# Reviewing a nanobody against a Campylobacterota deaminase domain protein

The target is a CMP/dCMP-type deaminase domain-containing protein from Campylobacterota, and the sequence used here may be a single domain of it.

Target sequence: MSDDDRAMMILEKAVFRAKKELEVNQNFRPFAMILHDDGKIKSIENRVEDIEESYELLRNSMEIRAREDSVDVIALVIDTLIPERFAKDVPTGIRLHLEEKSQENKQVSARYIYVPYELCKTTTSSDIFAKLYPPVPVGFPAEFIKKPKV

The site centers on a target strand running from Tyr117 to Thr122, whose exposed backbone offers hydrogen bonds. Around it lie strand residues Asp79 to Leu81, Thr92, Ile128 and Phe129, and loop residues Gln26 and Asp89 to Pro91. The binder is a 126-residue nanobody, numbered sequentially along its chain and not by an antibody scheme.

Starting design: EVQLVESGGGLVQPGGSLRLSCAASGRTSSIDAMAWFRQAPGQEREFVAGIALRLGKRLYADSVRGRFTNSRDNSKNTLYLQMNSLRAEDTAVYYCAAGGKSSFRNLFDREDYDYWGQGTLVTVSS

Backbone model:
Amino acid sequence: MSDDDRAMMILEKAVFRAKKELEVNQNFRPFAMILHDDGKIKSIENRVEDIEESYELLRNSMEIRAREDSVDVIALVIDTLIPERFAKDVPTGIRLHLEEKSQENKQVSARYIYVPYELCKTTTSSDIFAKLYPPVPVGFPAEFIKKPKV
Amino acid sequence: EVQLVESGGGLVQPGGSLRLSCAASGRTSSIDAMAWFRQAPGQEREFVAGIALRLGKRLYADSVRGRFTNSRDNSKNTLYLQMNSLRAEDTAVYYCAAGGKSSFRNLFDREDYDYWGQGTLVTVSS
Repeated sequence: MSDDDRAMMILEKAVFRAKKELEVNQNFRPFAMILHDDGKIKSIENRVEDIEESYELLRNSMEIRAREDSVDVIALVIDTLIPERFAKDVPTGIRLHLEEKSQENKQVSARYIYVPYELCKTTTSSDIFAKLYPPVPVGFPAEFIKKPKV
Repeated sequence: EVQLVESGGGLVQPGGSLRLSCAASGRTSSIDAMAWFRQAPGQEREFVAGIALRLGKRLYADSVRGRFTNSRDNSKNTLYLQMNSLRAEDTAVYYCAAGGKSSFRNLFDREDYDYWGQGTLVTVSS
């Protein structure tokens, strides 16, 4: 499995989870996912009621977990307002904070991926679905998967 | 208490546009969602479009998605509904609704909205 395939796999799994929670509850709580070098994906979450506290706890956990040599990709996932300069017509999105071991040699080796969404209800049934829009990537220096040097 | 006042209804031809406004006043800090519902004669009040105020999440009935757009002016506590490509079936009285903060809420459900305006009539006819 290529490095791009690994990143795509965790992105798709994380977006699918967020989409399903949005369809059930019209929101979702912060969560994280880790792809290991054996291809296994582990989900990480907590039950802290306050959203900002929940996210901070996840970030702290990821600082420890991302040091493991077996970690290939991490994703932190939140429900958020898309910054206006990146938002076209849809102002809210699923934000993935993605870091990849394969990119650790680059100065810009992390990215946010914003997946804009709208929530819809079908006219003839009670079905609620999330309409997803094309992702918007934003790159920045890594915070978790870093080169152990200098 | 929250008071809601709709405006902007009227008569338009099919394919036309209207912009509805809903001005909220009173204890508006206690609301976390606003929505538009509509009621045609002989029918129950149905969800049209809504907005969850914390993040500005937009919600739509599938029948209006792509044609109607919610927006909000935070400085005026006003919710707008831009209605484009209007059809005869859009003829209805349009109601603005607002819901207070709750630990459980279905934002598409009229029973989760505590405050209602008196409505503004939209007629789409040749």

At the start, the binder's CDR2 and the framework just after it lie along that strand. Binder Arg58, Tyr60 and Asp62 pair their backbone with that of target Leu119 and Lys121, while Phe108 reaches in from CDR3. Every structure and outcome here is computed, and none is a laboratory measurement. Each variant makes one substitution in the best design so far, called the incumbent, and is compared with it.

## 1. Lys57→Gly

Lys57→Gly in CDR2 sends computed binding sharply down. The lysine forms a salt bridge with target Asp79, hydrogen-bonds to the backbone of Gln26 and rests against Tyr117. With glycine, no reliable pose emerges.

The result does not single out any one of those contacts. Glycine removes the whole side chain and, next to binder Gly56, probably makes the loop too flexible just where strand pairing begins. The starting design remains the incumbent.

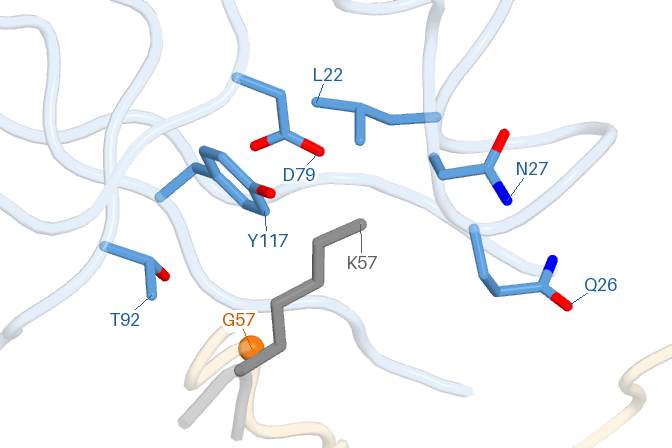
Lys57→Gly, laid onto the earlier pose, with the old side chain in gray, the new residue in orange and target residues including Gln26, Asp79 and Tyr117 in blue. Dashes in these pictures mark polar contacts in a single prediction; a bond that most other predictions lack is treated as absent in the text.

## 2. Gly99→Arg

In CDR3, Gly99→Arg is predicted to stabilize the complex. Neither residue makes lasting contact with the target, but farther along the loop, binder Leu107 now packs against target Gln26. Replacing a flexible glycine may help position CDR3, though that is an inference. The variant becomes the incumbent.

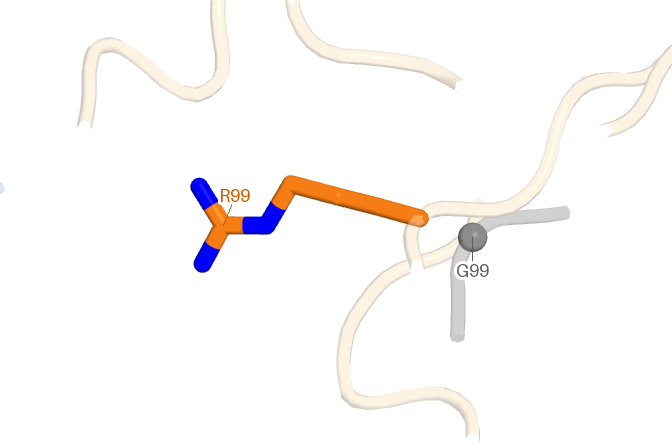
Gly99→Arg, with no target residue close enough to be drawn.

## 3. Asn106→Leu

Computed binding drops steeply with Asn106→Leu, also in CDR3. The asparagine only grazes target Gln26 and Ile128, yet the leucine variant has no dependable placement on the target. Such light contacts do not explain the loss. Asparagine often supports turns, so it may shape the loop that presents binder Leu107 and Phe108. Asn106 stays.

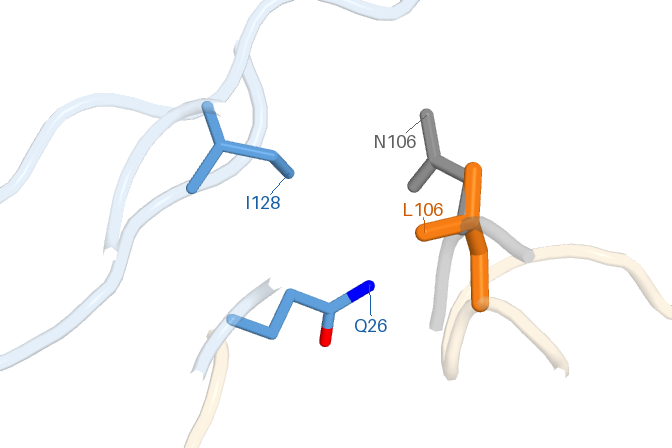
Asn106→Leu beside target Gln26 and Ile128.

## 4. Gly56→Asn

Gly56→Asn in CDR2 is predicted to stabilize the complex greatly. The glycine hardly reaches target Thr92, whereas the asparagine packs against Pro91 and hydrogen-bonds to Thr92 through its backbone. Its binder neighbors gain too: Leu55 adds its own backbone hydrogen bond to Thr92, Lys57 meets target Leu119, and Arg58 meets Glu118.

Asparagine tolerates many of the turn conformations that glycine adopts while being less flexible, so it plausibly seats the whole loop more closely. The new incumbent carries Asn56 and Arg99.

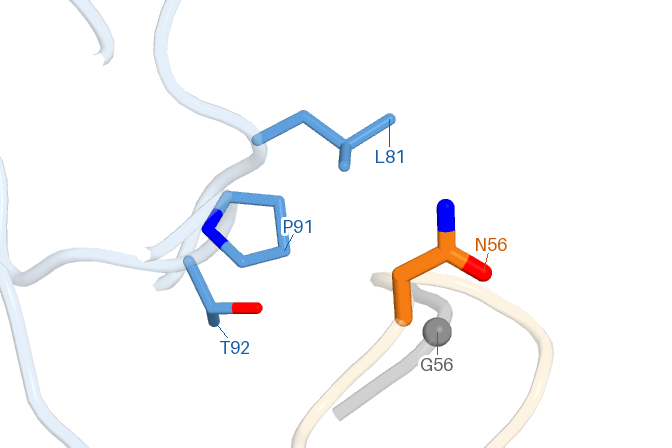
Gly56→Asn with target Leu81, Pro91 and Thr92.

## 5. Phe108→Leu

With Phe108→Leu in CDR3, computed binding goes far down. The phenyl ring lies against target Gln26, Leu119, Cys120, Lys121 and Ile128. Leucine keeps Lys121 and Ile128 and picks up Ser126, but lets go of the rest, and the binder shifts.

In the shifted pose, binder Arg54 reaches target Ile51 and the Asp79 backbone, and Leu55 reaches Leu81. However, binder Leu55 and Asn56 lose their hydrogen bonds to Thr92, and Lys57 no longer packs on it. A smaller, branched side chain apparently cannot stand in for the flat ring, so Phe108 is retained.

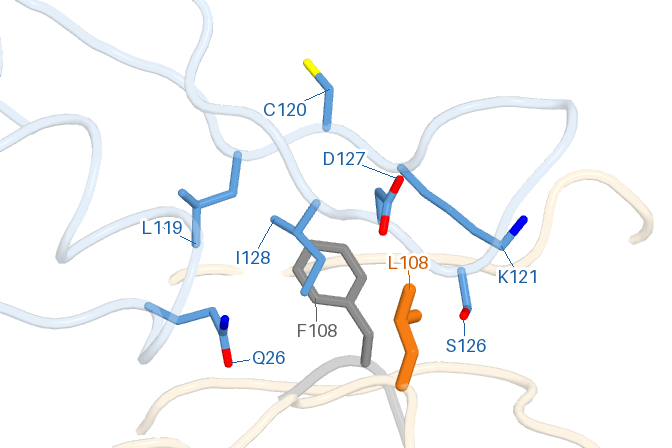
Phe108→Leu among target Gln26, Leu119, Cys120, Lys121, Ser126 and Ile128.

## 6. Phe108→Glu

Phe108→Glu is predicted to destabilize the complex severely. The ring's packing gives way to an uncertain pose. Although glutamate could in principle pair with target Lys121, it would put a charge against Leu119, Cys120 and Ile128, which probably costs more than such a pair returns. The incumbent is unchanged.

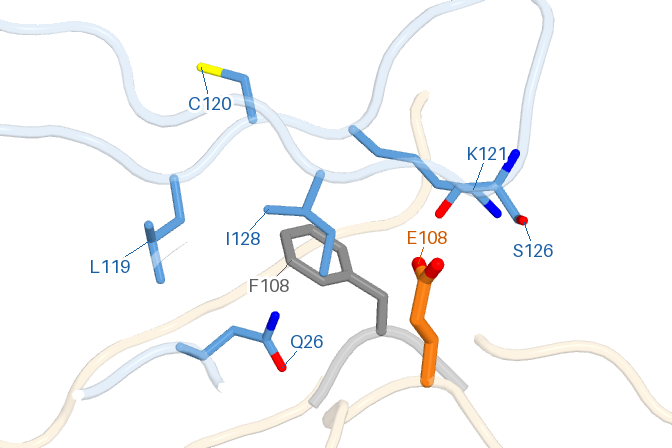
Phe108→Glu near target Leu119, Cys120, Lys121 and Ile128.

## 7. Phe104→His

Phe104→His leaves computed binding about level. Neither ring at this CDR3 position stays in contact with the target, which fits its tolerance of a more polar residue. With no clear gain, the incumbent keeps Phe104.

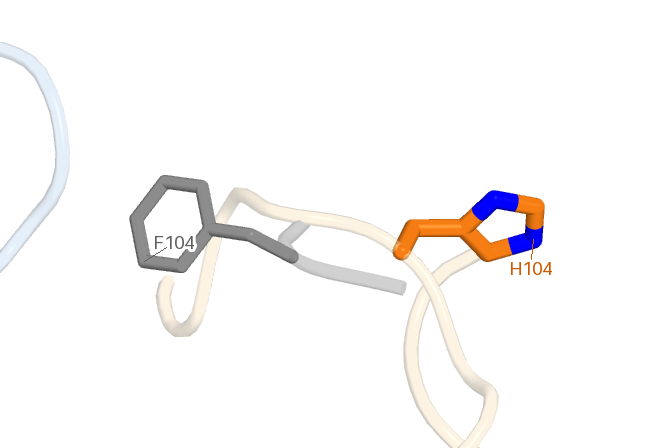
Phe104→His, with the old binder laid onto the new pose and no target residue near enough to show.

## 8. Phe108→Tyr

A large fall in computed binding follows Phe108→Tyr. Tyrosine keeps the ring and adds only a hydroxyl, yet the binder can no longer be placed with confidence. The patch formed by target Leu119 to Lys121 and Ile128 may lack room or a partner for that group. Together with leucine and glutamate, this suggests that both shape and nonpolar character matter here. Phe108 stays.

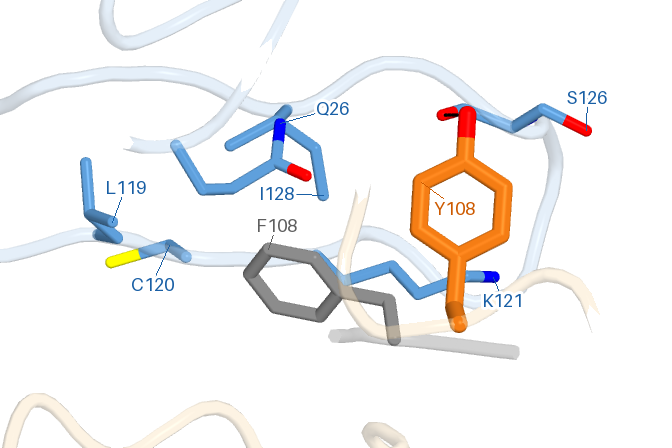
Phe108→Tyr with target Gln26, Leu119, Cys120, Lys121 and Ile128.

## 9. Leu55→Trp

Leu55→Trp in CDR2 is predicted to be strongly destabilizing. Leucine sits against target Asp79 and Thr80 while its backbone bonds to Thr92. The tryptophan variant finds no convincing pose, perhaps because the broad indole cannot fit without lifting that backbone away. It is not carried forward.

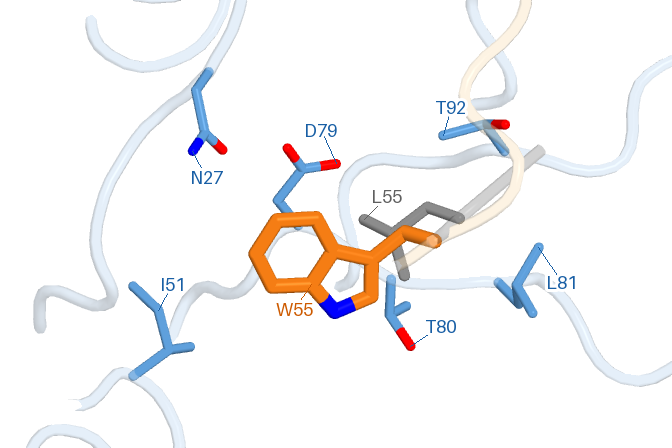
Leu55→Trp near target Ile51, Asp79, Thr80, Leu81 and Thr92.

## 10. Arg54→Trp

Computed binding falls heavily when CDR2 takes Arg54→Trp. The arginine merely brushes target Asn27 and Leu81, but with tryptophan the pose is unresolved. The contacts do not account for this, although a bulky, rigid ring might disturb the loop. Arg54 is kept.

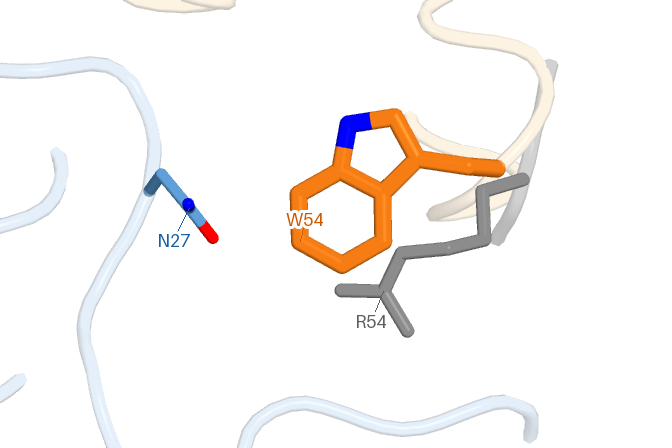
Arg54→Trp, laid onto the earlier pose, beside target Asn27.

## 11. Leu59→Tyr

Leu59→Tyr in CDR2 brings computed binding down by a wide margin. Both side chains pack against target Leu119, so the local contact survives. The losses come earlier in the loop: binder Leu55 and Asn56 give up their hydrogen bonds to Thr92, and Lys57 leaves Leu119. The larger ring seems to change how CDR2 sits, undoing several of the contacts that arrived with Asn56. The incumbent stands.

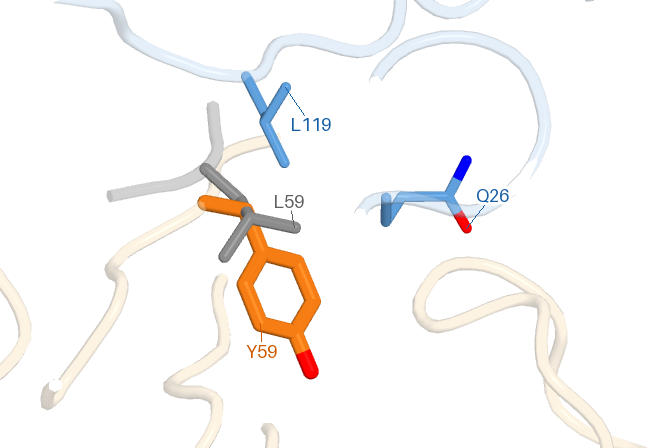
Leu59→Tyr with target Gln26 and Leu119.

## 12. Arg58→Asp

Arg58→Asp in CDR2 is predicted to destabilize the complex greatly. Arginine hydrogen-bonds to the backbone of target Asp89, lies along Pro91 and Glu118, and forms a salt bridge with Glu118, while its own backbone pairs with Leu119. Aspartate yields no trustworthy pose. It is probably too short for those side-chain contacts, and it brings negative charge to an already acidic patch. Arg58 remains.

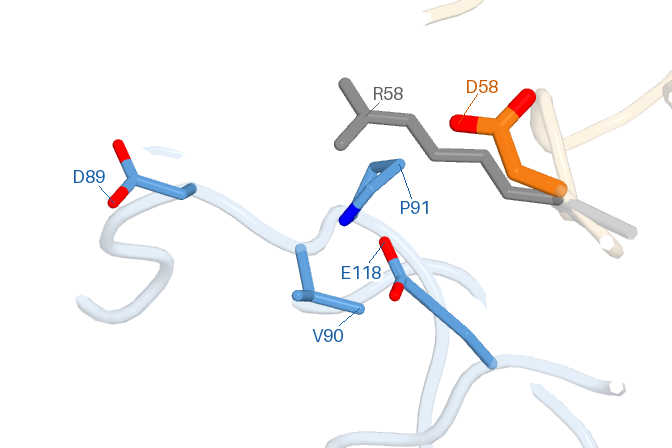
Arg58→Asp, laid onto the earlier pose, with target Asp89, Val90, Pro91 and Glu118.

## 13. Arg58→Ile

With Arg58→Ile, computed binding again goes far down, and the pose is again uncertain. Isoleucine is uncharged and suits strands, but it can neither hydrogen-bond to the target's Asp89 backbone nor pair with Glu118. Charge repulsion therefore cannot be the whole explanation at this position, and arginine's reach and positive tip both seem useful. The incumbent holds.

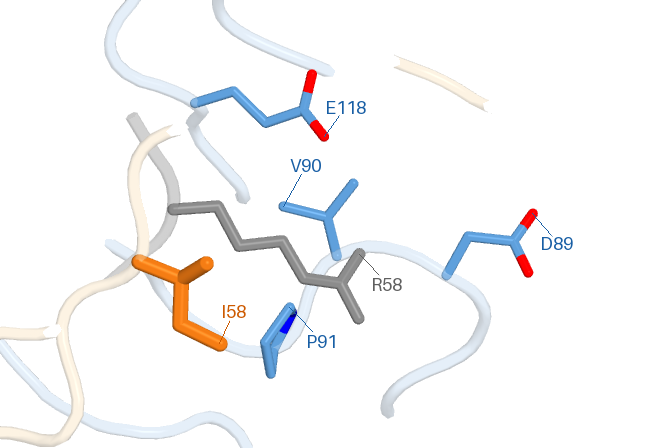
Arg58→Ile facing target Asp89, Val90, Pro91 and Glu118.

## 14. Lys57→Thr

Lys57→Thr makes computed binding go up. Threonine keeps the lysine's packing on target Tyr117 and Leu119. It gives up the salt bridge with Asp79, the hydrogen bonds to Tyr117 and the Gln26 backbone, and the contact with Thr92. Binder Phe108 also loses touch with Gln26.

Those losses alone cannot explain a gain, but they show that the salt bridge is dispensable in this background. Threonine is branched and favors strands, so it may steady the backbone that glycine probably loosened in the starting design. Thr57 joins Asn56 and Arg99 in the incumbent.

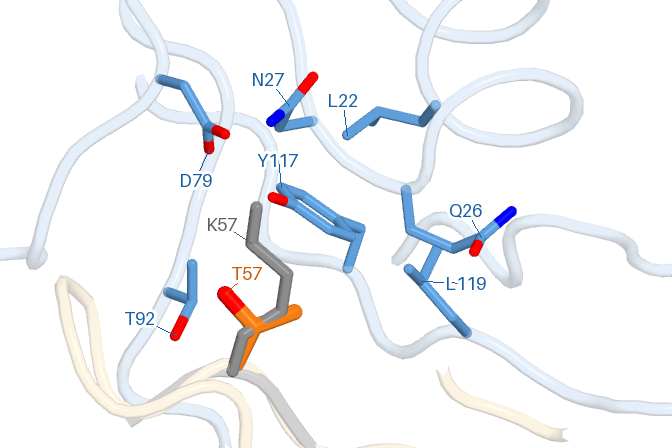
Lys57→Thr among target Gln26, Asp79, Thr92, Tyr117 and Leu119.

## 15. Leu55→Met

Leu55→Met is predicted to destabilize the complex. Methionine preserves the backbone hydrogen bond to target Thr92 and the contact with Thr80, but loses leucine's packing on Asp79 and Thr92. Considered alongside tryptophan, this suggests that the spot suits a compact, branched side chain. Leu55 stays.

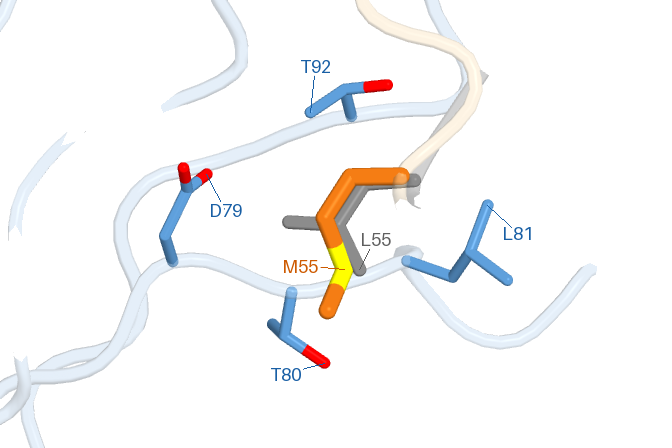
Leu55→Met with target Asp79, Thr80, Leu81 and Thr92.

## What this target wants from a binder

The best design combines Gly56→Asn, Lys57→Thr and Gly99→Arg. Its modelled interface is confident, and its computed binding is far above that of the start.

Final design: EVQLVESGGGLVQPGGSLRLSCAASGRTSSIDAMAWFRQAPGQEREFVAGIALRLNTRLYADSVRGRFTNSRDNSKNTLYLQMNSLRAEDTAVYYCAARGKSSFRNLFDREDYDYWGQGTLVTVSS

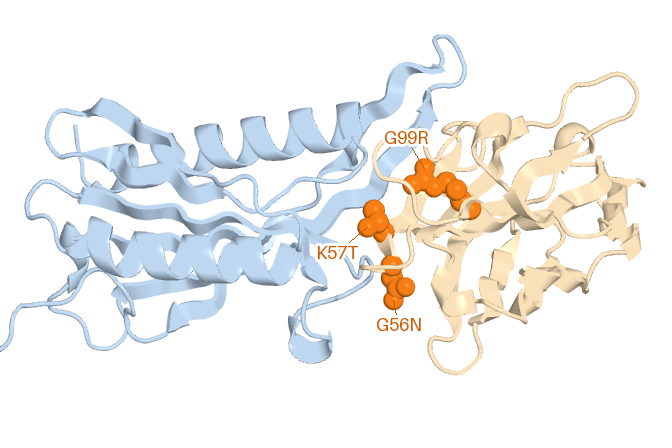
The final complex, with the target in pale blue, the binder in pale orange and the side chains that differ from the start as orange spheres.

The predictions favor a binder that pairs its backbone with target Leu119 and Lys121, here through Arg58, Tyr60 and Asp62. Framework side chains add packing, with binder Tyr60 on target Glu118, Asp62 on Phe129 and Arg65 on Cys120, though these positions are untested.

In CDR2, they favor a compact leucine at 55 and asparagine at 56, both holding target Thr92 through their backbones. Threonine at 57 and leucine at 59 cover target Leu119, with the threonine also on Tyr117. Position 58 calls for a long, positive arginine, which in the final model forms salt bridges with both Asp89 and Glu118.

In CDR3, they favor phenylalanine at 108 against target Leu119 to Lys121 and Ile128, with Leu107 on Gln26 and arginine at 99 apparently helping indirectly.

The predictions argue against glycine at 57, larger aromatic rings at 54, 55 and 59, methionine at 55, aspartate or isoleucine at 58, and even close substitutes for Phe108. Light contact is no guarantee that a position is free to change, as binder Arg54 and Asn106 show.